Client: The target is the phosphocarrier protein HPr from Bacillota: MVEEKVIIVNDEGLHARPAARYLQEAIKYQCDITLIKDNVEYDGKSILSILSMGAFKGSEITIRCNGDDEKAALENLKDFIENELH

The starting binder is a nanobody, numbered sequentially along its chain: EVQLVESGGGLVKPGGSLRLSCAASGFTVSRATMAWFRQAPGKEREFVSAIDSSGRTKYARSVKGRFTISRDNAKNSLYLQMNSLRAEDTAVYYCAAFIEDYEDGEIIFDFYWGQGTLVTVSS

Computed backbone of the complex, before any changes:
Amino acid sequence: MVEEKVIIVNDEGLHARPAARYLQEAIKYQCDITLIKDNVEYDGKSILSILSMGAFKGSEITIRCNGDDEKAALENLKDFIENELH
Amino acid sequence: EVQLVESGGGLVKPGGSLRLSCAASGFTVSRATMAWFRQAPGKEREFVSAIDSSGRTKYARSVKGRFTISRDNAKNSLYLQMNSLRAEDTAVYYCAAFIEDYEDGEIIFDFYWGQGTLVTVSS
Repeated sequence: MVEEKVIIVNDEGLHARPAARYLQEAIKYQCDITLIKDNVEYDGKSILSILSMGAFKGSEITIRCNGDDEKAALENLKDFIENELH
Repeated sequence: EVQLVESGGGLVKPGGSLRLSCAASGFTVSRATMAWFRQAPGKEREFVSAIDSSGRTKYARSVKGRFTISRDNAKNSLYLQMNSLRAEDTAVYYCAAFIEDYEDGEIIFDFYWGQGTLVTVSS
């Protein structure tokens, strides 16, 4: 299991179209992905969870990955959230 | 062609109720994740509620217990029942769809907005 903190930097946050783009990346990985905000855990492969999370620009979230491809998932998803979302 | 058409917005007094409708075409509502968002003047568009293909629902904290999302598969429509309305619920309400699709053997997600319907809660 690996985890890392990231700050949401895009103007729209993790909502609507950015959430769809994030989910497109997340489903490529076999490991379990958990997003953590304000000490609440959300399923990182569930659009319901992601939408309900309320992650806006400036929100600090933790990405937790647990499984065979956990390191690749964490590295790619952190990079995606920091550089590819808008 | 995917289309989402909202209706049911209007003027209502605090404590009142409204029911919003969203007629969908170009996809099957029961196979999508459907959602309501809203945008108040000068604010970002924010999540209100969603229902997934299995019927699981989620609500924003500010509306939980007052709003109910539902769908009617025979009419291919999404609904939002809004009770105990407050002035801070004043916004344009948007229907949204997350659609899982397949292109060239890959799963892709698409996202569509409706045009919005105005809800005004005022004395």

How does it sit?

Consultant: Mostly against HPr's helices. In the binder's CDR3, Phe98 covers target Ala16, Ala20 and Ile47, while Ile107 and Phe109 lie against target Ile27 and hydrogen-bond to target Gln24 through their backbones. CDR1 meets target Ile47, CDR2 meets target Leu48 and Ser52, and the framework reaches target Ala16, Leu51 and Ser52. All structures and outcomes here are computed predictions, untested by experiment.

Client: The first trial is Ser54Arg/Lys58Val/Ile99Leu. In CDR2, Lys58 rests on target Leu48 and Ser52; neither Ser54 nor CDR3's Ile99 has a lasting contact. Tighter, looser or the same?

Consultant: About the same predicted binding, so the parent, meaning the best design so far, stays. Val58 touches the same target pair and the other two remain uninvolved, suggesting that lysine's charge is dispensable.

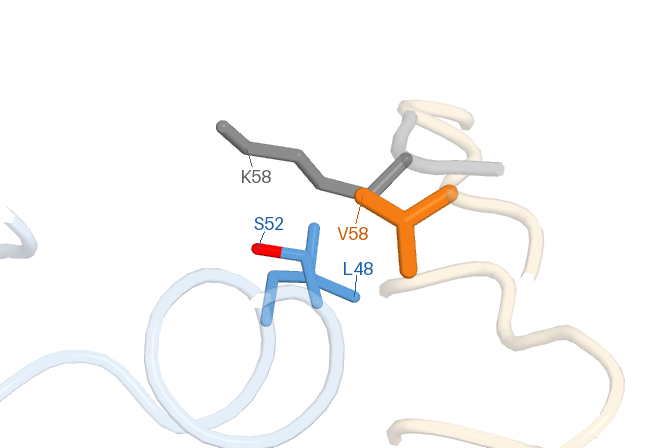
Lys58Val beside target Leu48 and Ser52, with the old side chain gray, the new one orange and target residues blue. Throughout, dashed lines are the polar contacts of just the one model drawn; a bond that most other predictions lack is treated as absent in the text.

Client: In CDR3, Phe98 covers target Ala16, Ala20 and Ile47, Phe109 covers target Ala20, Leu23, Gln24 and Ile27, and Phe111 touches target Ala16. Should we expect Phe98Tyr/Phe109Val/Phe111Ala to improve the binder?

Consultant: No, expect no meaningful change. Tyr98 adds a hydrogen bond to target Ala16's backbone and reaches Leu51. Val109 keeps the backbone bond but loses target Ile27, and Ala111 only grazes target Ala20. Gains and losses may cancel.

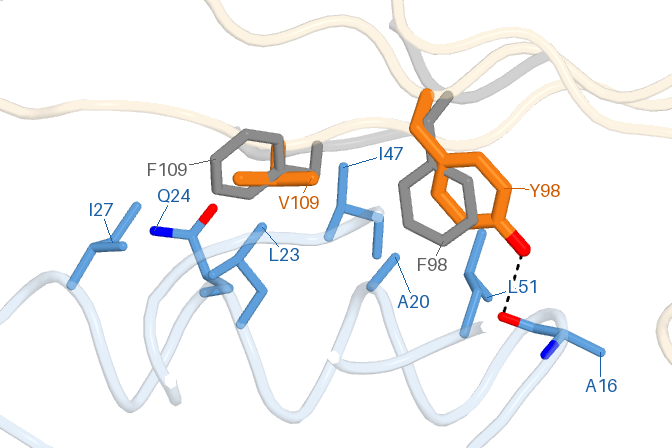
Phe98Tyr/Phe109Val among target Ala16, Ala20, Leu23 and Gln24.

Client: Does Lys58His/Ile107Asn/Phe109Lys weaken or strengthen the association? Lys58 meets target Leu48 and Ser52, while both CDR3 residues engage target Gln24 and Ile27.

Consultant: It is predicted to weaken it greatly, with no reliable placement of the binder. Polar side chains probably suit the greasy surface around target Ile27 poorly, though His58 could share the blame.

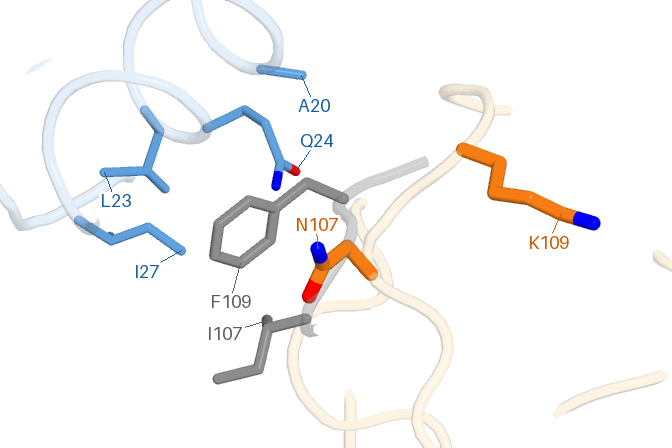
Ile107Asn/Phe109Lys overlaid on the parent's pose, near target Leu23, Gln24 and Ile27.

Client: Give a verdict on Thr33Val/Ile108Thr/Phe109Ser. CDR1's Thr33 touches target Ile47, Ile108 touches target Gln24, and Phe109 spans the target helix from Ala20 to Ile27.

Consultant: Looser, as modelled. Val33 still meets target Ile47, but Thr108 and Ser109 hardly reach the helix, and binder Ile107 loses its backbone bond to target Gln24. Nonpolar side chains may hold this loop close enough for its backbone to bond.

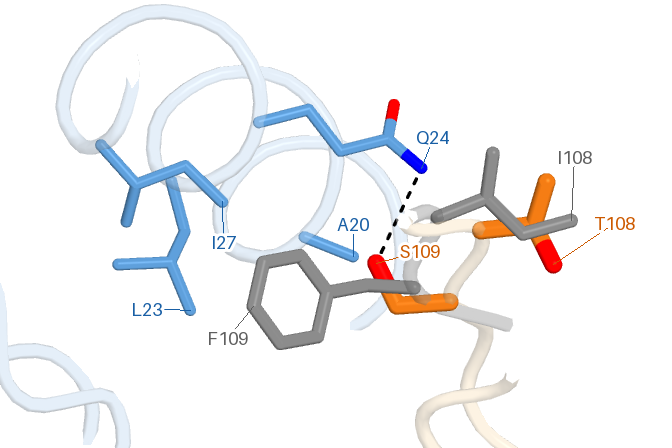
Ile108Thr/Phe109Ser facing target Ala20, Leu23, Gln24 and Ile27.

Client: If we introduced Thr57Arg/Lys58Arg/Phe98Asn, should the binder improve? In CDR2, Thr57 skims target Leu48 and Lys58 rests on it and Ser52; Phe98 covers target Ala16, Ala20 and Ile47.

Consultant: No, expect a decline. Arg58 gains a hydrogen bond to target Ser49, and binder Arg56 now leans on target Leu48, but Asn98 retains only target Ile47. Losing the ring's cover over both alanines plausibly outweighs those gains.

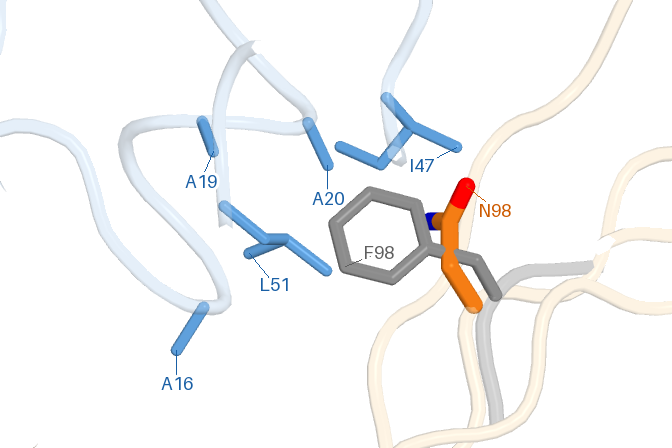
Phe98Asn near target Ala16, Ala20 and Ile47.

Client: Does Ile51Val/Asp52Trp/Ile108Ser weaken or strengthen binding? In CDR2, Ile51 grazes target Leu48 and Asp52 sits against it; Ile108 meets target Gln24.

Consultant: The prediction is much weaker binding, without a trustworthy pose. Tryptophan may be too large beside target Leu48, although that edit isn't isolated.

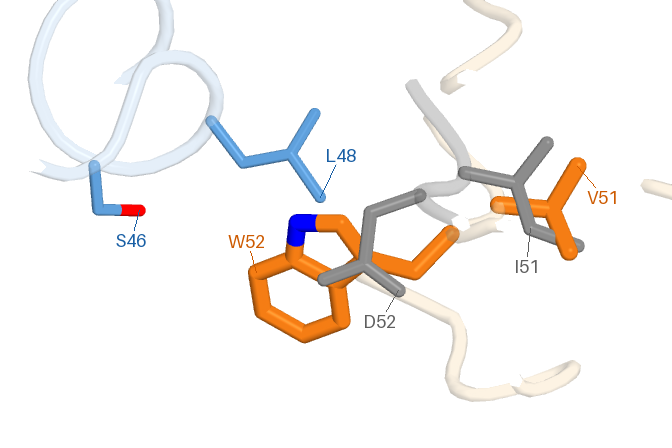
Ile51Val/Asp52Trp beside target Ser46 and Leu48.

Client: Tighter, looser or the same for Phe98Tyr/Phe109Val/Phe111Asp? Those CDR3 rings cover target Ile47 and the stretch from Ala16 to Ile27, with Phe111 on target Ala16.

Consultant: Tighter, by prediction, and this becomes the parent. Tyr98 again bonds to target Ala16's backbone, and framework Phe37 now touches that alanine. Asp111 lies against target Ala20 and forms a salt bridge with target Arg17. The earlier Ala111 variant was otherwise identical and brought no gain, so aspartate makes the difference here, probably through that charge pairing.

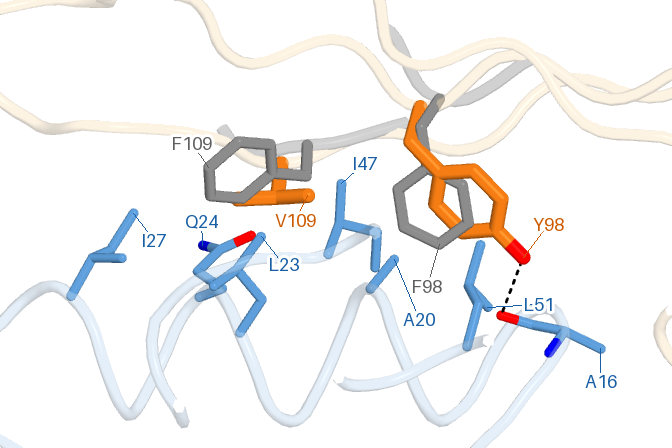
Phe98Tyr/Phe109Val with target Ala16, Ala20, Gln24 and Leu51.

Client: CDR1's Val29 and Ala32 have no persistent contact with HPr. Should Val29Ile/Ala32Gly improve on the new parent?

Consultant: No, expect essentially no change. Neither replacement engages the target, which probably explains the indifference.

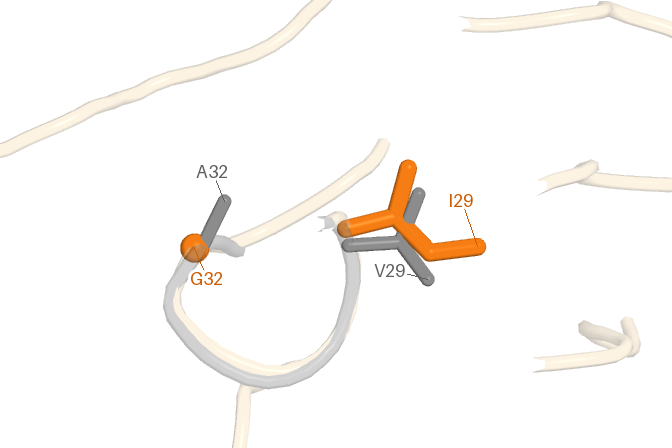
Val29Ile/Ala32Gly, with no target residue close enough to draw.

Client: Does Ala50Ile/Tyr98Met/Val109Tyr weaken or strengthen the association? CDR2's Ala50 brushes target Leu48 and Leu51, Tyr98 bonds to target Ala16, and Val109 sits on target Ala20 and Leu23.

Consultant: It weakens it sharply in the model, and the binder sits differently. Ile50 presses on target Leu48 and Leu51, and Met98 meets target His15 and Leu51. Tyr109 takes over target Ala16, Ala20 and Ile47, bonding backbone to backbone with Arg17. These contacts apparently cannot replace the parent's arrangement.

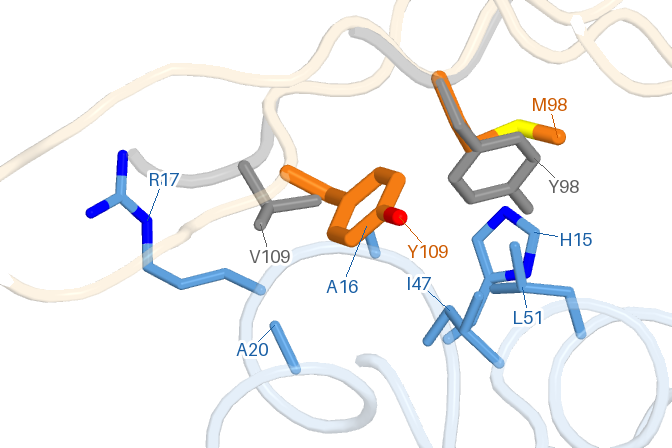
Tyr98Met/Val109Tyr near target His15, Ala16 and Arg17, with the parent overlaid on the variant's pose.

Client: Would Asp52Asn/Tyr98His/Asp111Glu be an improvement? Asp52 touches target Leu48, Tyr98 bonds to target Ala16, and Asp111 pairs with target Arg17.

Consultant: No, expect a steep decline, with no dependable pose. The edits look conservative, but histidine lacks tyrosine's reach, glutamate holds its charge farther out, and asparagine removes a charge. Any of these could matter.

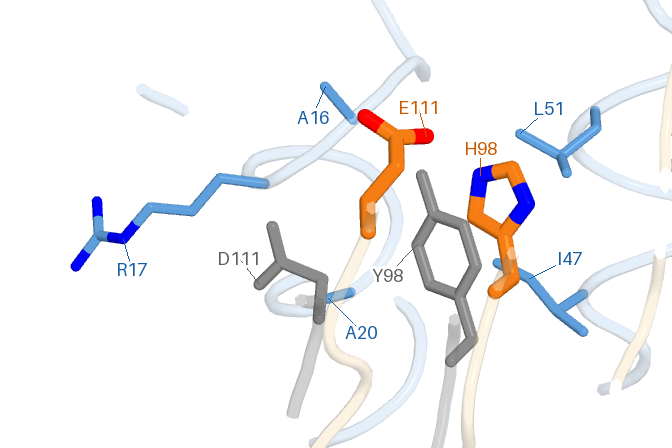
Tyr98His/Asp111Glu beside target Ala16, Arg17 and Ala20.

Client: Your verdict on Ala50Phe/Arg56Ile/Lys58Ser? All three CDR2 residues touch target Leu48, Ala50 only lightly, and Lys58 also meets target Ser52.

Consultant: Far looser predicted binding, and the binder's position is unresolved. A ring replacing the small Ala50 could crowd target Leu48 and Leu51, but the other edits may contribute.

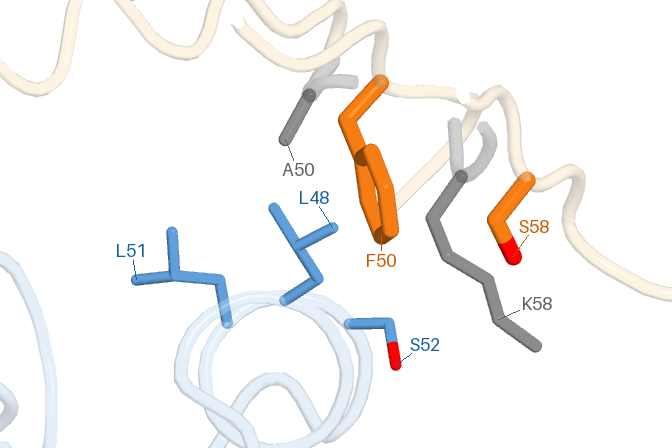
Ala50Phe/Lys58Ser near target Leu48, Leu51 and Ser52.

Client: Does Asp52Met/Lys58Trp/Ile107Tyr weaken or strengthen binding? Asp52 and Lys58 lie against target Leu48, and Ile107 against target Ile27.

Consultant: It is expected to weaken it greatly, and no convincing pose emerges. All three side chains grow, so crowding is plausible: even a nonpolar patch has limited room.

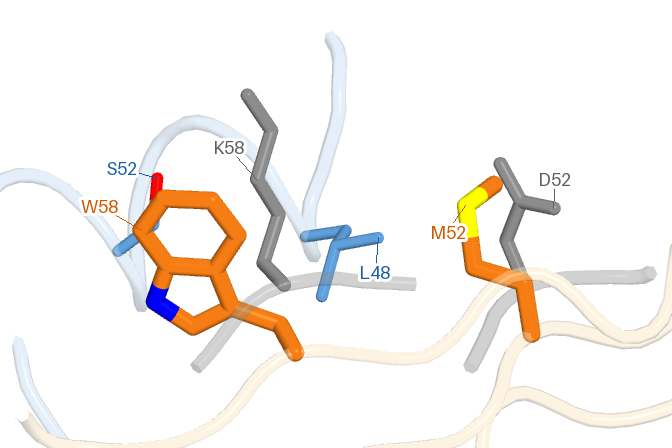
Asp52Met/Lys58Trp beside target Leu48 and Ser52.

Client: Should we expect a gain from Thr33Trp/Tyr98Ile/Ile108His? Thr33 and Tyr98 share target Ile47, Tyr98 also bonds to target Ala16, and Ile108 now just skims target Gln24.

Consultant: No, expect a large decline, with the placement uncertain. Isoleucine cannot supply tyrosine's side-chain hydrogen bond, and tryptophan may crowd target Ile47, though their effects can't be separated.

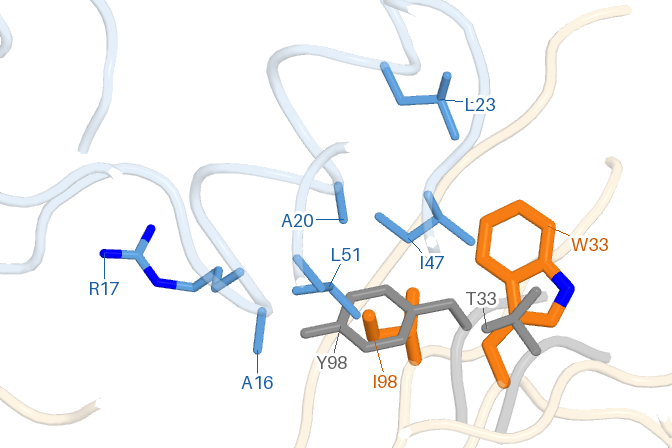
Thr33Trp/Tyr98Ile among target Ala16, Ala20, Ile47 and Leu51.

Client: Tighter, looser or the same for Lys58Gly/Asp110Ser? Lys58 rests on target Leu48 and Ser52, while CDR3's Asp110 has no stable target contact.

Consultant: Tighter, as computed, and both edits pass into the parent. Gly58 scarcely reaches those target residues and Ser110 stays uninvolved, so the contacts don't explain the gain, and neither edit can be credited alone.

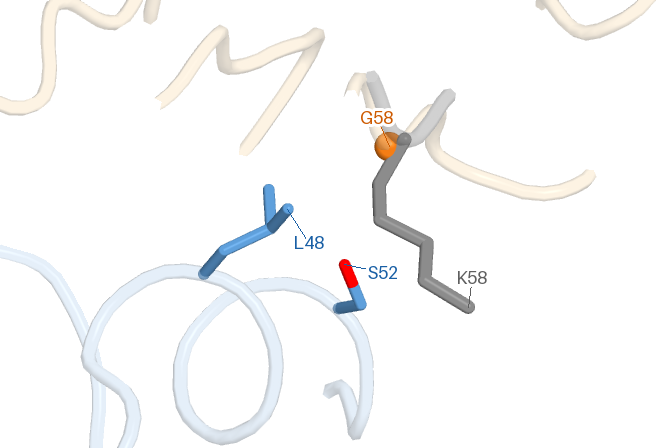
Lys58Gly next to target Leu48 and Ser52.

Client: If we introduced Val29Ile/Glu100Ile/Ile107Leu, should the binder improve? Val29 is off the interface. In CDR3, Glu100 brushes target Leu23, and Ile107 touches target Ile27 while its backbone bonds to Gln24.

Consultant: Yes, improvement is expected, and this becomes the parent. The contacts are essentially unchanged, leaving the cause unclear. Ile100 may suit nonpolar target Leu23 better than a charge does, or Leu107 may fit target Ile27 better. Val29Ile brought no gain earlier alongside Ala32Gly.

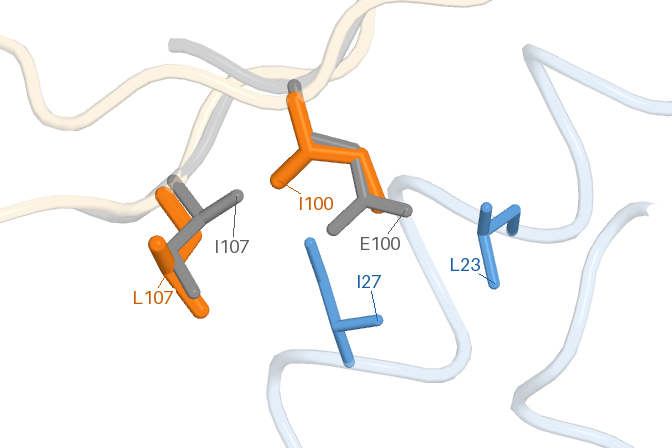
Glu100Ile/Ile107Leu beside target Leu23 and Ile27.

Client: Does Ala35Met/Val109Ser/Asp111Tyr weaken or strengthen the association? CDR1's Ala35 grazes target Leu51, Val109 covers target Ala20, Leu23 and Gln24, and Asp111 pairs with target Arg17.

Consultant: It weakens the predicted association severely, leaving no credible pose. Tyrosine cannot form the salt bridge, serine gives up nonpolar surface, and methionine needs more room, so several causes are possible.

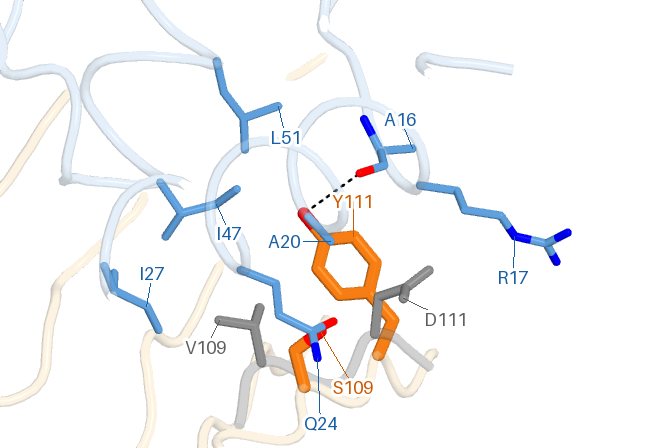
Val109Ser/Asp111Tyr near target Arg17, Ala20 and Gln24.

Client: What's the verdict on Asp52Trp/Val109Met/Asp111Gln? Asp52 meets target Leu48, Val109 sits around target Leu23, and Asp111 bridges to target Arg17.

Consultant: Much looser in the prediction, with no settled binding mode. Glutamine has no charge to offer target Arg17, and bulk at binder position 52 is again a suspect.

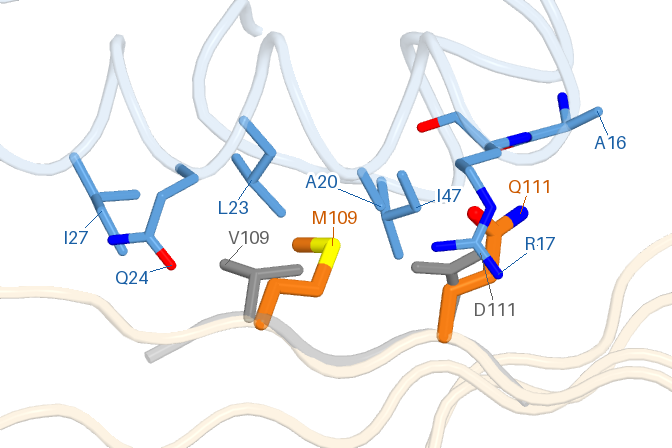
Val109Met/Asp111Gln overlaid on the parent's pose, near target Arg17, Ala20 and Leu23.

Client: Should Ala35Leu/Gly58Thr improve the binder? Ala35 lightly touches target Leu51, as Gly58 does target Leu48 and Ser52.

Consultant: No, expect a major decline, and the pose is too uncertain to read. Binder position 58 accommodated lysine and valine earlier, which points tentatively to crowding by Leu35.

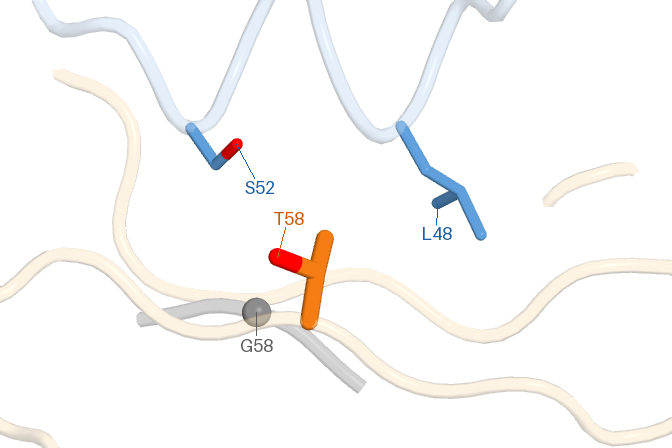
Gly58Thr beside target Leu48 and Ser52.

Client: Which design comes out best overall?

Consultant: The one carrying Val29Ile/Lys58Gly/Phe98Tyr/Glu100Ile/Ile107Leu/Phe109Val/Asp110Ser/Phe111Asp, predicted to be far better than the start, with a confidently modelled interface. Its sequence is: EVQLVESGGGLVKPGGSLRLSCAASGFTISRATMAWFRQAPGKEREFVSAIDSSGRTGYARSVKGRFTISRDNAKNSLYLQMNSLRAEDTAVYYCAAYIIDYEDGELIVSDYWGQGTLVTVSS

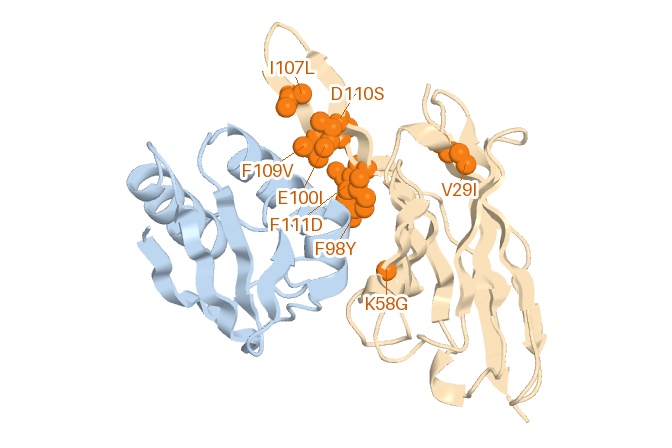
The whole final complex, with HPr pale blue, the binder pale orange and side chains that differ from the start as orange spheres.

Client: What does this target want from a binder?

Consultant: The predictions favor a CDR3 that combines nonpolar cover with well-placed polar bonds. The clearest case is aspartate at 111, opposite target Arg17. At 98 they favor a large aromatic ring over target Ala16, Ala20 and Ile47, with tyrosine adding a hydrogen bond. At 107 and 109 they favor nonpolar side chains such as leucine and valine, lying along the helix while their backbones bond to target Gln24.

Around that core, binder Thr33 and Asp52 meet target Ile47 and Leu48, and framework Phe37, Phe47 and Trp113 together cover target His15, Ala16 and Leu51. Framework Glu44 sits near target Asp11, a possible repulsion that no trial addresses.

The predictions disfavor variants with polar residues like serine or lysine at 109, smaller residues at 98, replacements for Asp111, or added bulk at 35, 50 and 52. Those edits all come in combinations, so each warning is an inference from the pattern.